Side-chain chemistry at an antibody interface with a DUF2283 domain-containing protein

The chosen site on this DUF2283 domain-containing protein posed a problem of mixed chemistry. Formed mostly by strands, it set aromatic and aliphatic side chains among acidic residues, with a basic stretch nearby. An antibody Fv had to cover the nonpolar surface while leaving the polar groups with partners or with access to water. All structures and changes in binding described here came from computation, and none was measured.

The target sequence was: MEISYDKDADALYIEFRKGTFARNKKLDDHTIFDLDSDGNLLGIELLNVSRRIPRDSISKVSVRNISLVTEN

The starting design was: VH: QVQLQESGPGLVAPSQSLSITCTVSGFSLKYYFVNWVRQPPGKGLEWLGMIADDGTTHYNSALKSRLSISKDNSKSQVFLKMNSLHTDDTARYYCARGRFSPRAYWGQGTTLTVSS VL: DIVLTQSPASLSASVGETVTITCRASGNIDGIVAWYQQKQGKSPQLLVYYGDKLADGVPSRFSGSGSGTQYSLKINSLQPDDFGSYYCQHDYEVPYTFGGGTKLEIK

Computed backbone of the complex, before any changes:
């Protein structure tokens, strides 16, 4: 999972997986899902981020309550 | 500051191939899509295709057999190739940045004339 | 492929009038519609994105609306600088497509 922030666009992208982009799903004016042709979620585009998410929350990520599974 | 600039051959004979380069600055091709759009003289805009951040490509269905889009992230360049040119391919060719709003950044375009 | 049918193809209007241009999609595009203005010899300029959001620097006399398959661009109180060509485009799903364009001319 990769998170990137574009300061000039005030946009944050959360990439969950690699895949072939096919379609956008607009949740609201500031949240867009990137989907493949089967409807699987590839990532989330967040706009207007500085008004909605504290800056230090962007730089910190915690992951909890997951089971680690090694595949391949 | 975001900029895109197209460069191409200007004049090409029918049945030859077109190669146009879009040079970008102010953003990374690793994170953005780049679209190709053309406009024949006196006519409307036609989407040709795009290359996604991961290098995956999508094409206009009617032109797919003749188009190829590629890029070099390290050179900040996107390439459009079109084979088997016809006089109807005479147009101004643009590249434009995609992904994230607003989608406001276009190159100035480069004119291709296909003539013998 | 989603086809955008734009109407009218041409329109004559006077300064001060209000005009509406429509864009109908052959399938749902979920509000993911952009409107572009193009002056002769220039690159397209973004006016509206996501159906109803004004791009930076665009006067409020421009407005977009619509949902599902039916979208409109409205220009209130036409100014001399508003004459030119207008295009809708969706980027809801690949392949993307443009509408056929609307030429707005001074009456």

Residues were numbered sequentially along each chain. Those of the antibody are marked HC or LC, for heavy or light chain, and unmarked residues belong to the target. In the starting model, CDR-H3 lay against A11, Y13 and E45, CDR-L3 ran alongside F21 to N24, and CDR-L1 and CDR-L2 met the region around K26. Each trial was built on the running best and compared with it.

The first trial, HC R99A, ranked worse than the start. This CDR-H3 arginine had lain against Y13, hydrogen-bonded to it and formed a salt bridge with D34. With alanine, the complex could not be modelled reliably. A methyl group offers neither reach nor charge, which suggested that this acidic part of the site needed a long, basic partner.

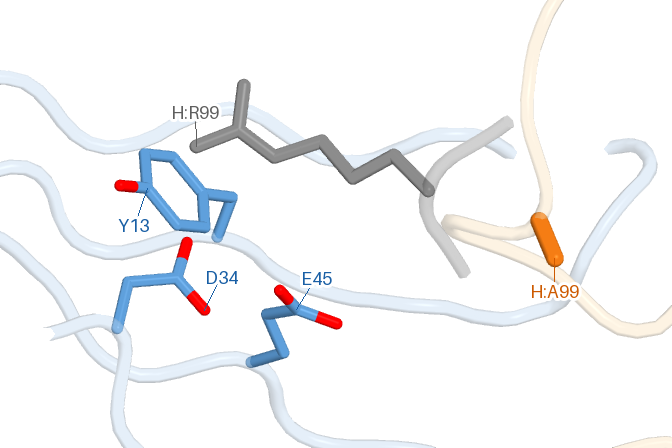
HC R99A near Y13, D34 and E45, with the old side chain in gray, the new one in orange and target residues in blue. In every panel, a dashed line is a polar contact in that particular model; the text goes by what most predictions agree on, which may be fewer bonds.

LC E93Y was expected to give a weaker binder. The glutamate, in CDR-L3, had rested against R23, and the tyrosine variant yielded no trustworthy placement. Although no salt bridge had been seen, a flexible acid may have suited the neighbouring arginine better than a bulky, neutral ring.

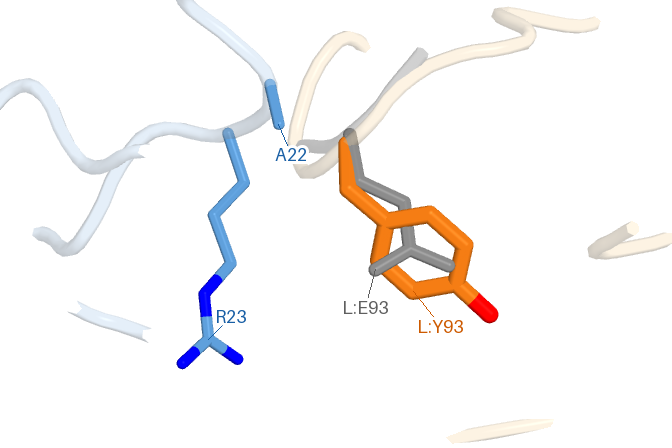
LC E93Y with target residues A22 and R23.

The edit LC V94L was expected to hurt. Valine in this CDR-L3 position had contacted F21 and A22 while its main chain hydrogen-bonded to that of A22. Leucine left the binding arrangement uncertain. Both residues are hydrophobic, so shape was the likelier cause: valine is shorter, and its branching favors the extended conformation that suits backbone pairing.

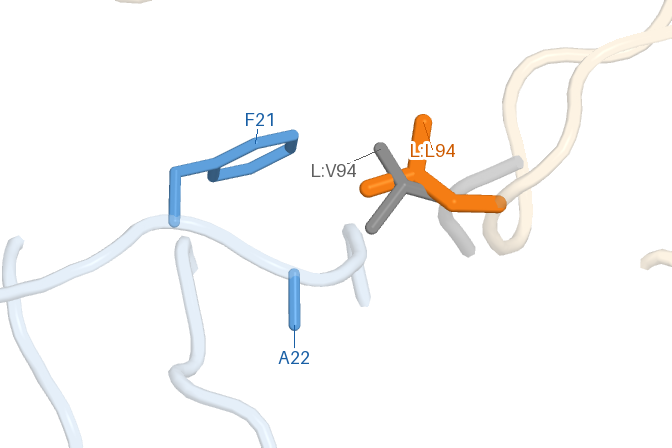
LC V94L beside target residues F21 and A22.

LC D91G ranked worse. The aspartate, also in CDR-L3, had hydrogen-bonded to N24 through its backbone, and no dependable complex emerged with glycine. Glycine can in principle make the same bond, so the contacts did not explain the result. Added flexibility in the loop was one possibility.

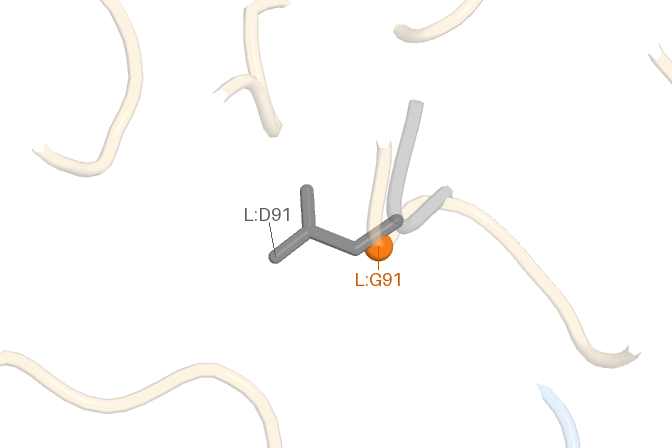
LC D91G, with no target residue near enough to be drawn.

With HC Y31F, the design ranked better. The CDR-H1 tyrosine had only grazed E2 and S4, whereas phenylalanine settled against S4. The hydroxyl had shown no hydrogen bond to the target, and its removal may have let the ring sit closer. Although a backbone hydrogen bond from LC Y50 to K26 disappeared, this design became the running best.

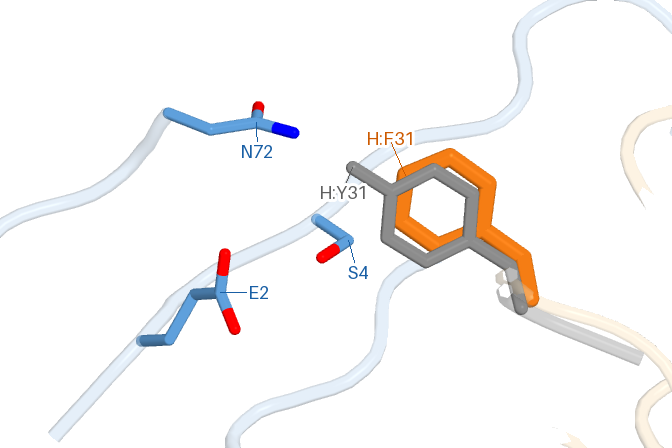
HC Y31F with target residues E2, S4 and N72.

A further edit at that position, HC F31L, was expected to make a stronger binder and was carried forward. Leucine gave up the close contact with S4 and merely brushed S4, D6 and Y13. Elsewhere, HC R99 gained contact with E45, HC F100 with L12, and LC Y50 with D29, while LC D52 no longer sat close to the like charge of D29. Across tyrosine, phenylalanine and leucine, the ranking improved as the side chain shrank, suggesting that less bulk here let the rest of the interface settle.

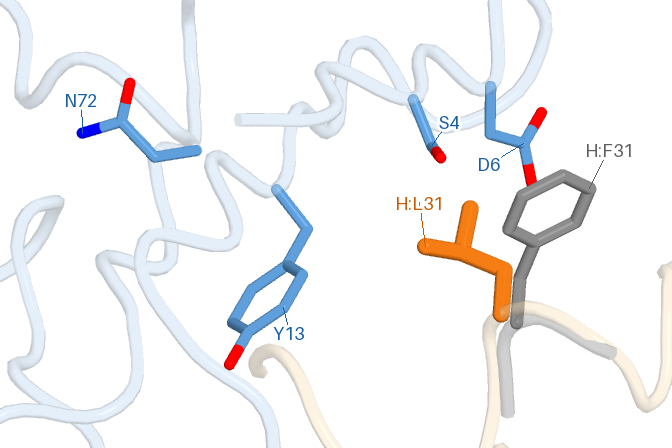
HC F31L with target residues S4, D6, Y13 and N72.

HC F100G ranked far worse. This CDR-H3 phenylalanine had covered A11, L12, E45 and L47, with a backbone hydrogen bond to E45. Without it, the antibody could not be placed with confidence. The ring appeared to be a hydrophobic anchor, and glycine would have left that patch uncovered while also loosening the loop.

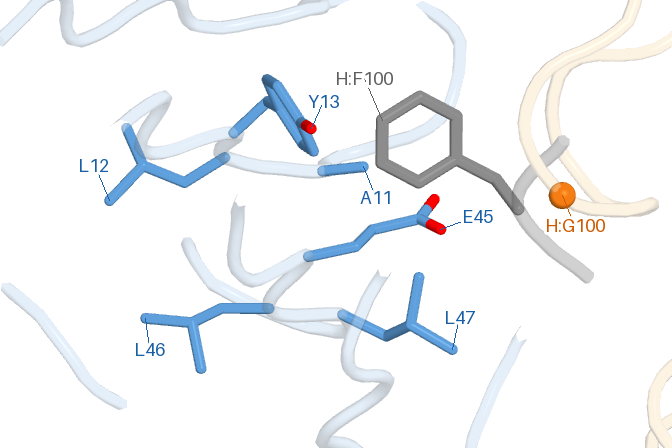
HC F100G with target residues A11, L12, Y13, E45, L46 and L47.

LC D30E left the ranking essentially unchanged and was not kept. In the running best, this CDR-L1 aspartate formed a salt bridge with K25, and glutamate formed the same one. A flexible lysine could presumably accommodate either length of acid.

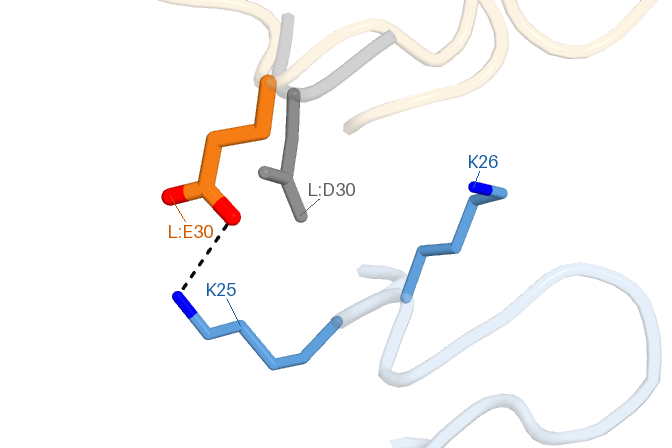
LC D30E near target residues K25 and K26.

The pair LC D30G+LC Y96F also ranked about level with the running best and was set aside. Glycine lost the salt bridge to K25 and only skimmed K26. In CDR-L3, phenylalanine lay against F21, where tyrosine had made glancing contact with F21 and N24. HC R103 gained contact with A9 and a hydrogen bond to its backbone, while HC F100 lost its backbone bond to E45. Either the salt bridge mattered little or the gains offset it; the joint edit could not distinguish these readings.

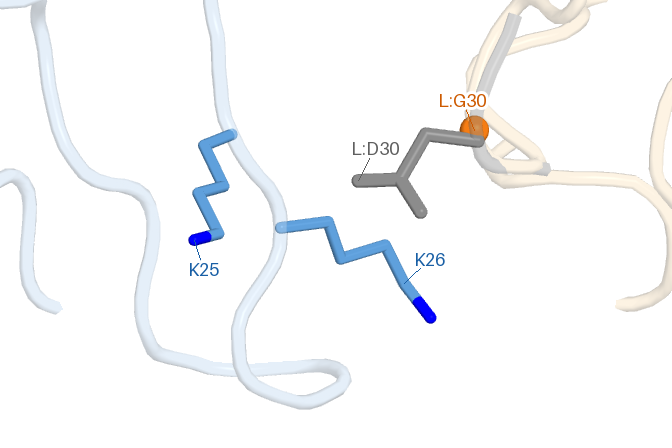
LC D30G, one edit of the pair, near target residues K25 and K26.

A much weaker binder was expected from HC F33L. The CDR-H1 phenylalanine had rested against F21, and leucine produced no credible model of the complex. Hydrophobicity alone thus seemed insufficient, probably because leucine lacks the breadth and flat face that an aromatic ring presents to F21.

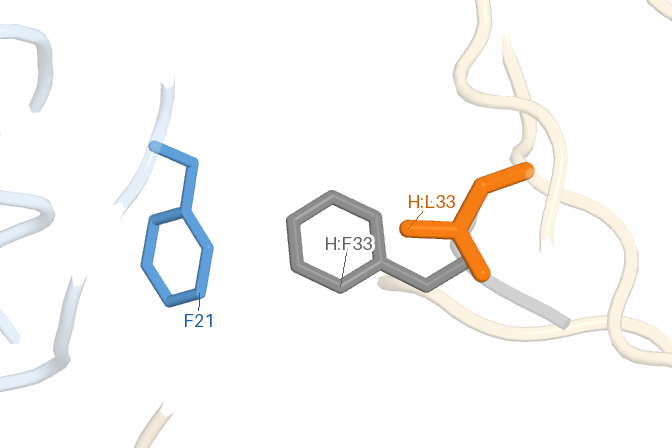
HC F33L beside target residue F21.

Together, HC D54N+LC I32L were expected to help, and both entered the running best. In CDR-H2, aspartate had made only slight contact with G19, whereas asparagine hydrogen-bonded to its backbone. An amide can donate a hydrogen bond to a carbonyl, which a charged carboxylate cannot. In CDR-L1, leucine kept the contacts that isoleucine had made with N24 and K26. CDR-H3 also engaged further, with HC P102 meeting L47 and HC R103 contacting A9 and bonding to its backbone. Neither edit was tested alone, so the gain could be credited only to the pair.

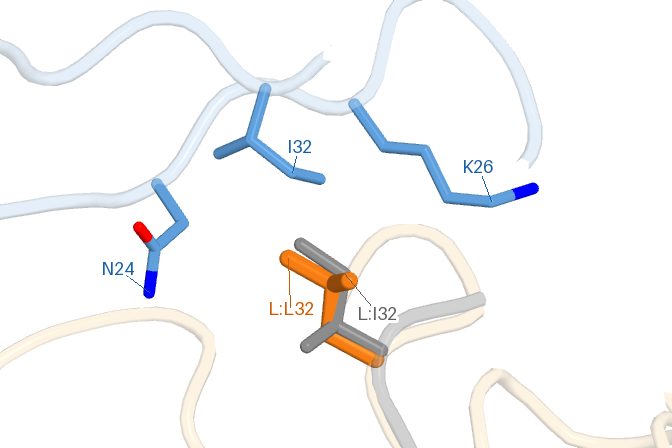
LC I32L, one edit of the pair, with target residues N24, K26 and I32.

HC Y32V ranked worse. The CDR-H1 tyrosine had both lain against D6 and hydrogen-bonded to it, while valine scarcely reached it. New contacts appeared between HC V2 and D8 and between HC F100 and D6, along with a salt bridge from HC R97 to D8. However, HC F100 lost L12, and HC R103 lost both L47 and its bond to A9. The tyrosine probably supplied a donor for D6 and helped to position CDR-H3.

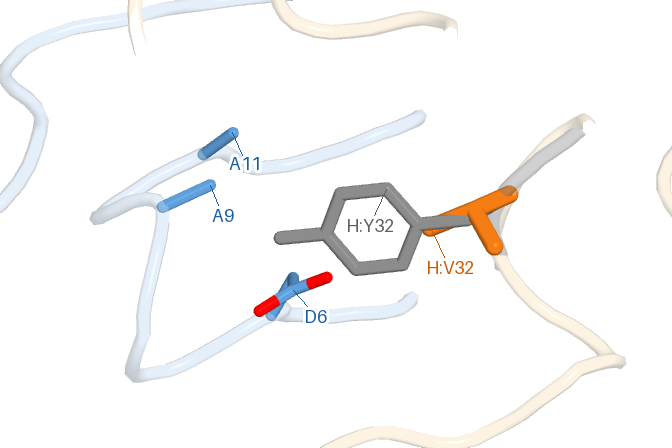
HC Y32V with target residues D6, A9 and A11.

The combination HC F100Y+LC K53Q was expected to hurt greatly. Tyrosine retained A11, E45 and L47 but lost L12. In CDR-L2, glutamine stayed against D29 but replaced the lysine's salt bridge with a neutral hydrogen bond, and the acidic LC D52 again approached D29. HC R103 also lost L47. A new bond from LC D30 to the K26 backbone, and relief of the like-charge pairing of HC D53 with E15, did not compensate. A hydroxyl on a largely nonpolar patch and a lost countercharge were both plausible causes, but they could not be separated.

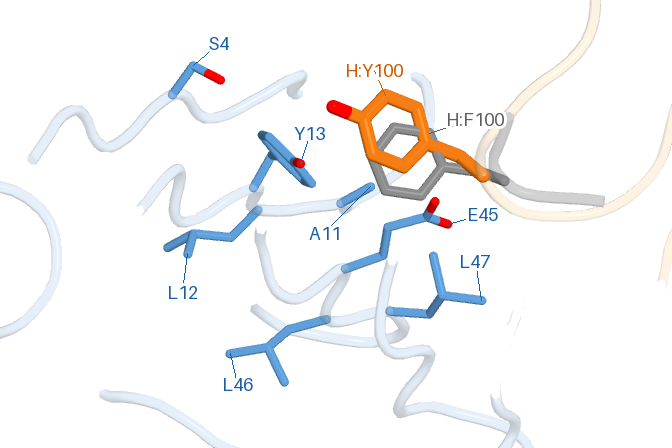
HC F100Y, one edit of the pair, with target residues S4, A11, L12, Y13, E45, L46 and L47.

HC T56D was expected to make little difference and was not adopted. The CDR-H2 threonine had lightly touched G19, T20 and F21. Aspartate lay against T20 and hydrogen-bonded to it, and HC D53 was no longer close to E15. The new bond may simply have replaced one to water.

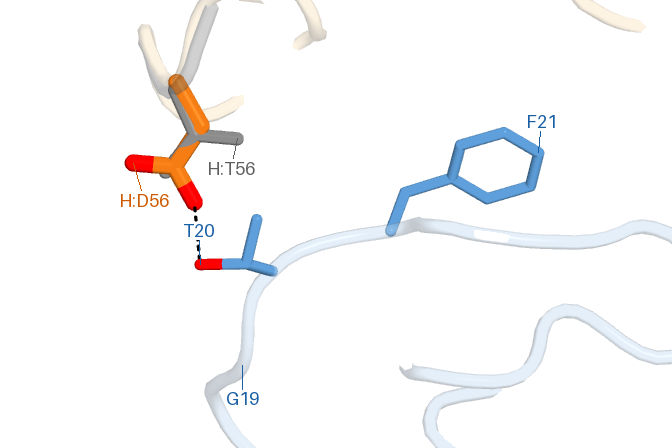
HC T56D with target residues G19, T20 and F21.

HC Q56, introduced by the edit HC T56Q, likewise ranked about the same as threonine, and the running best stood. Glutamine rested against T20 and hydrogen-bonded to both its side chain and its backbone. As with aspartate, added polar contacts brought no predicted benefit, consistent with a position at the solvent-exposed rim.

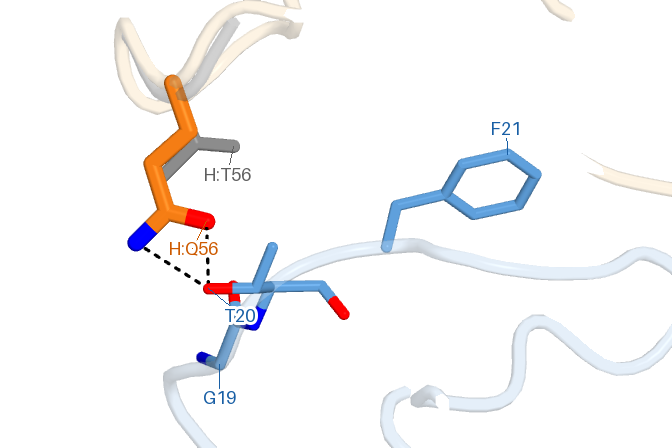
HC T56Q with target residues G19, T20 and F21.

The best design overall carried HC Y31L+HC D54N+LC I32L. It ranked far better than the start, and its interface was modelled with confidence.

Its sequence was: VH: QVQLQESGPGLVAPSQSLSITCTVSGFSLKLYFVNWVRQPPGKGLEWLGMIADNGTTHYNSALKSRLSISKDNSKSQVFLKMNSLHTDDTARYYCARGRFSPRAYWGQGTTLTVSS VL: DIVLTQSPASLSASVGETVTITCRASGNIDGLVAWYQQKQGKSPQLLVYYGDKLADGVPSRFSGSGSGTQYSLKINSLQPDDFGSYYCQHDYEVPYTFGGGTKLEIK

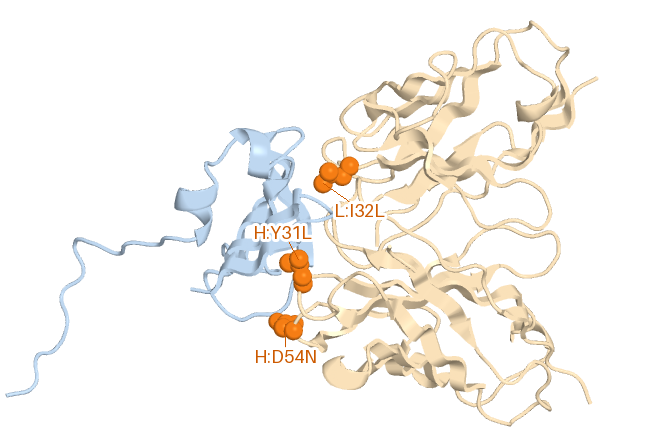
The whole final complex, with the target in pale blue, the binder in pale orange and the side chains that differ from the start as orange spheres.

Taken together, the predictions favored an interface carried by phenylalanine at HC 33 against F21, phenylalanine at HC 100 over A11, L12, E45 and L47, and arginine at HC 99 reaching across Y13 to D34 and E45. They favored tyrosine at HC 32 as a donor to D6, and retention of LC D91, LC E93 and the compact LC V94 along the segment from F21 to N24. Leucine was preferred to either ring tried at HC 31. Asparagine at HC 54 and leucine at LC 32 were favored as a pair, whereas HC 56 and LC 30 appeared tolerant, and extra hydrogen bonds to T20 earned nothing. The changes to avoid were shrinking the aromatic anchors or the arginine, putting glycine or larger side chains at those CDR-L3 positions, and combining a hydroxyl on HC F100 with loss of the positive charge facing D29.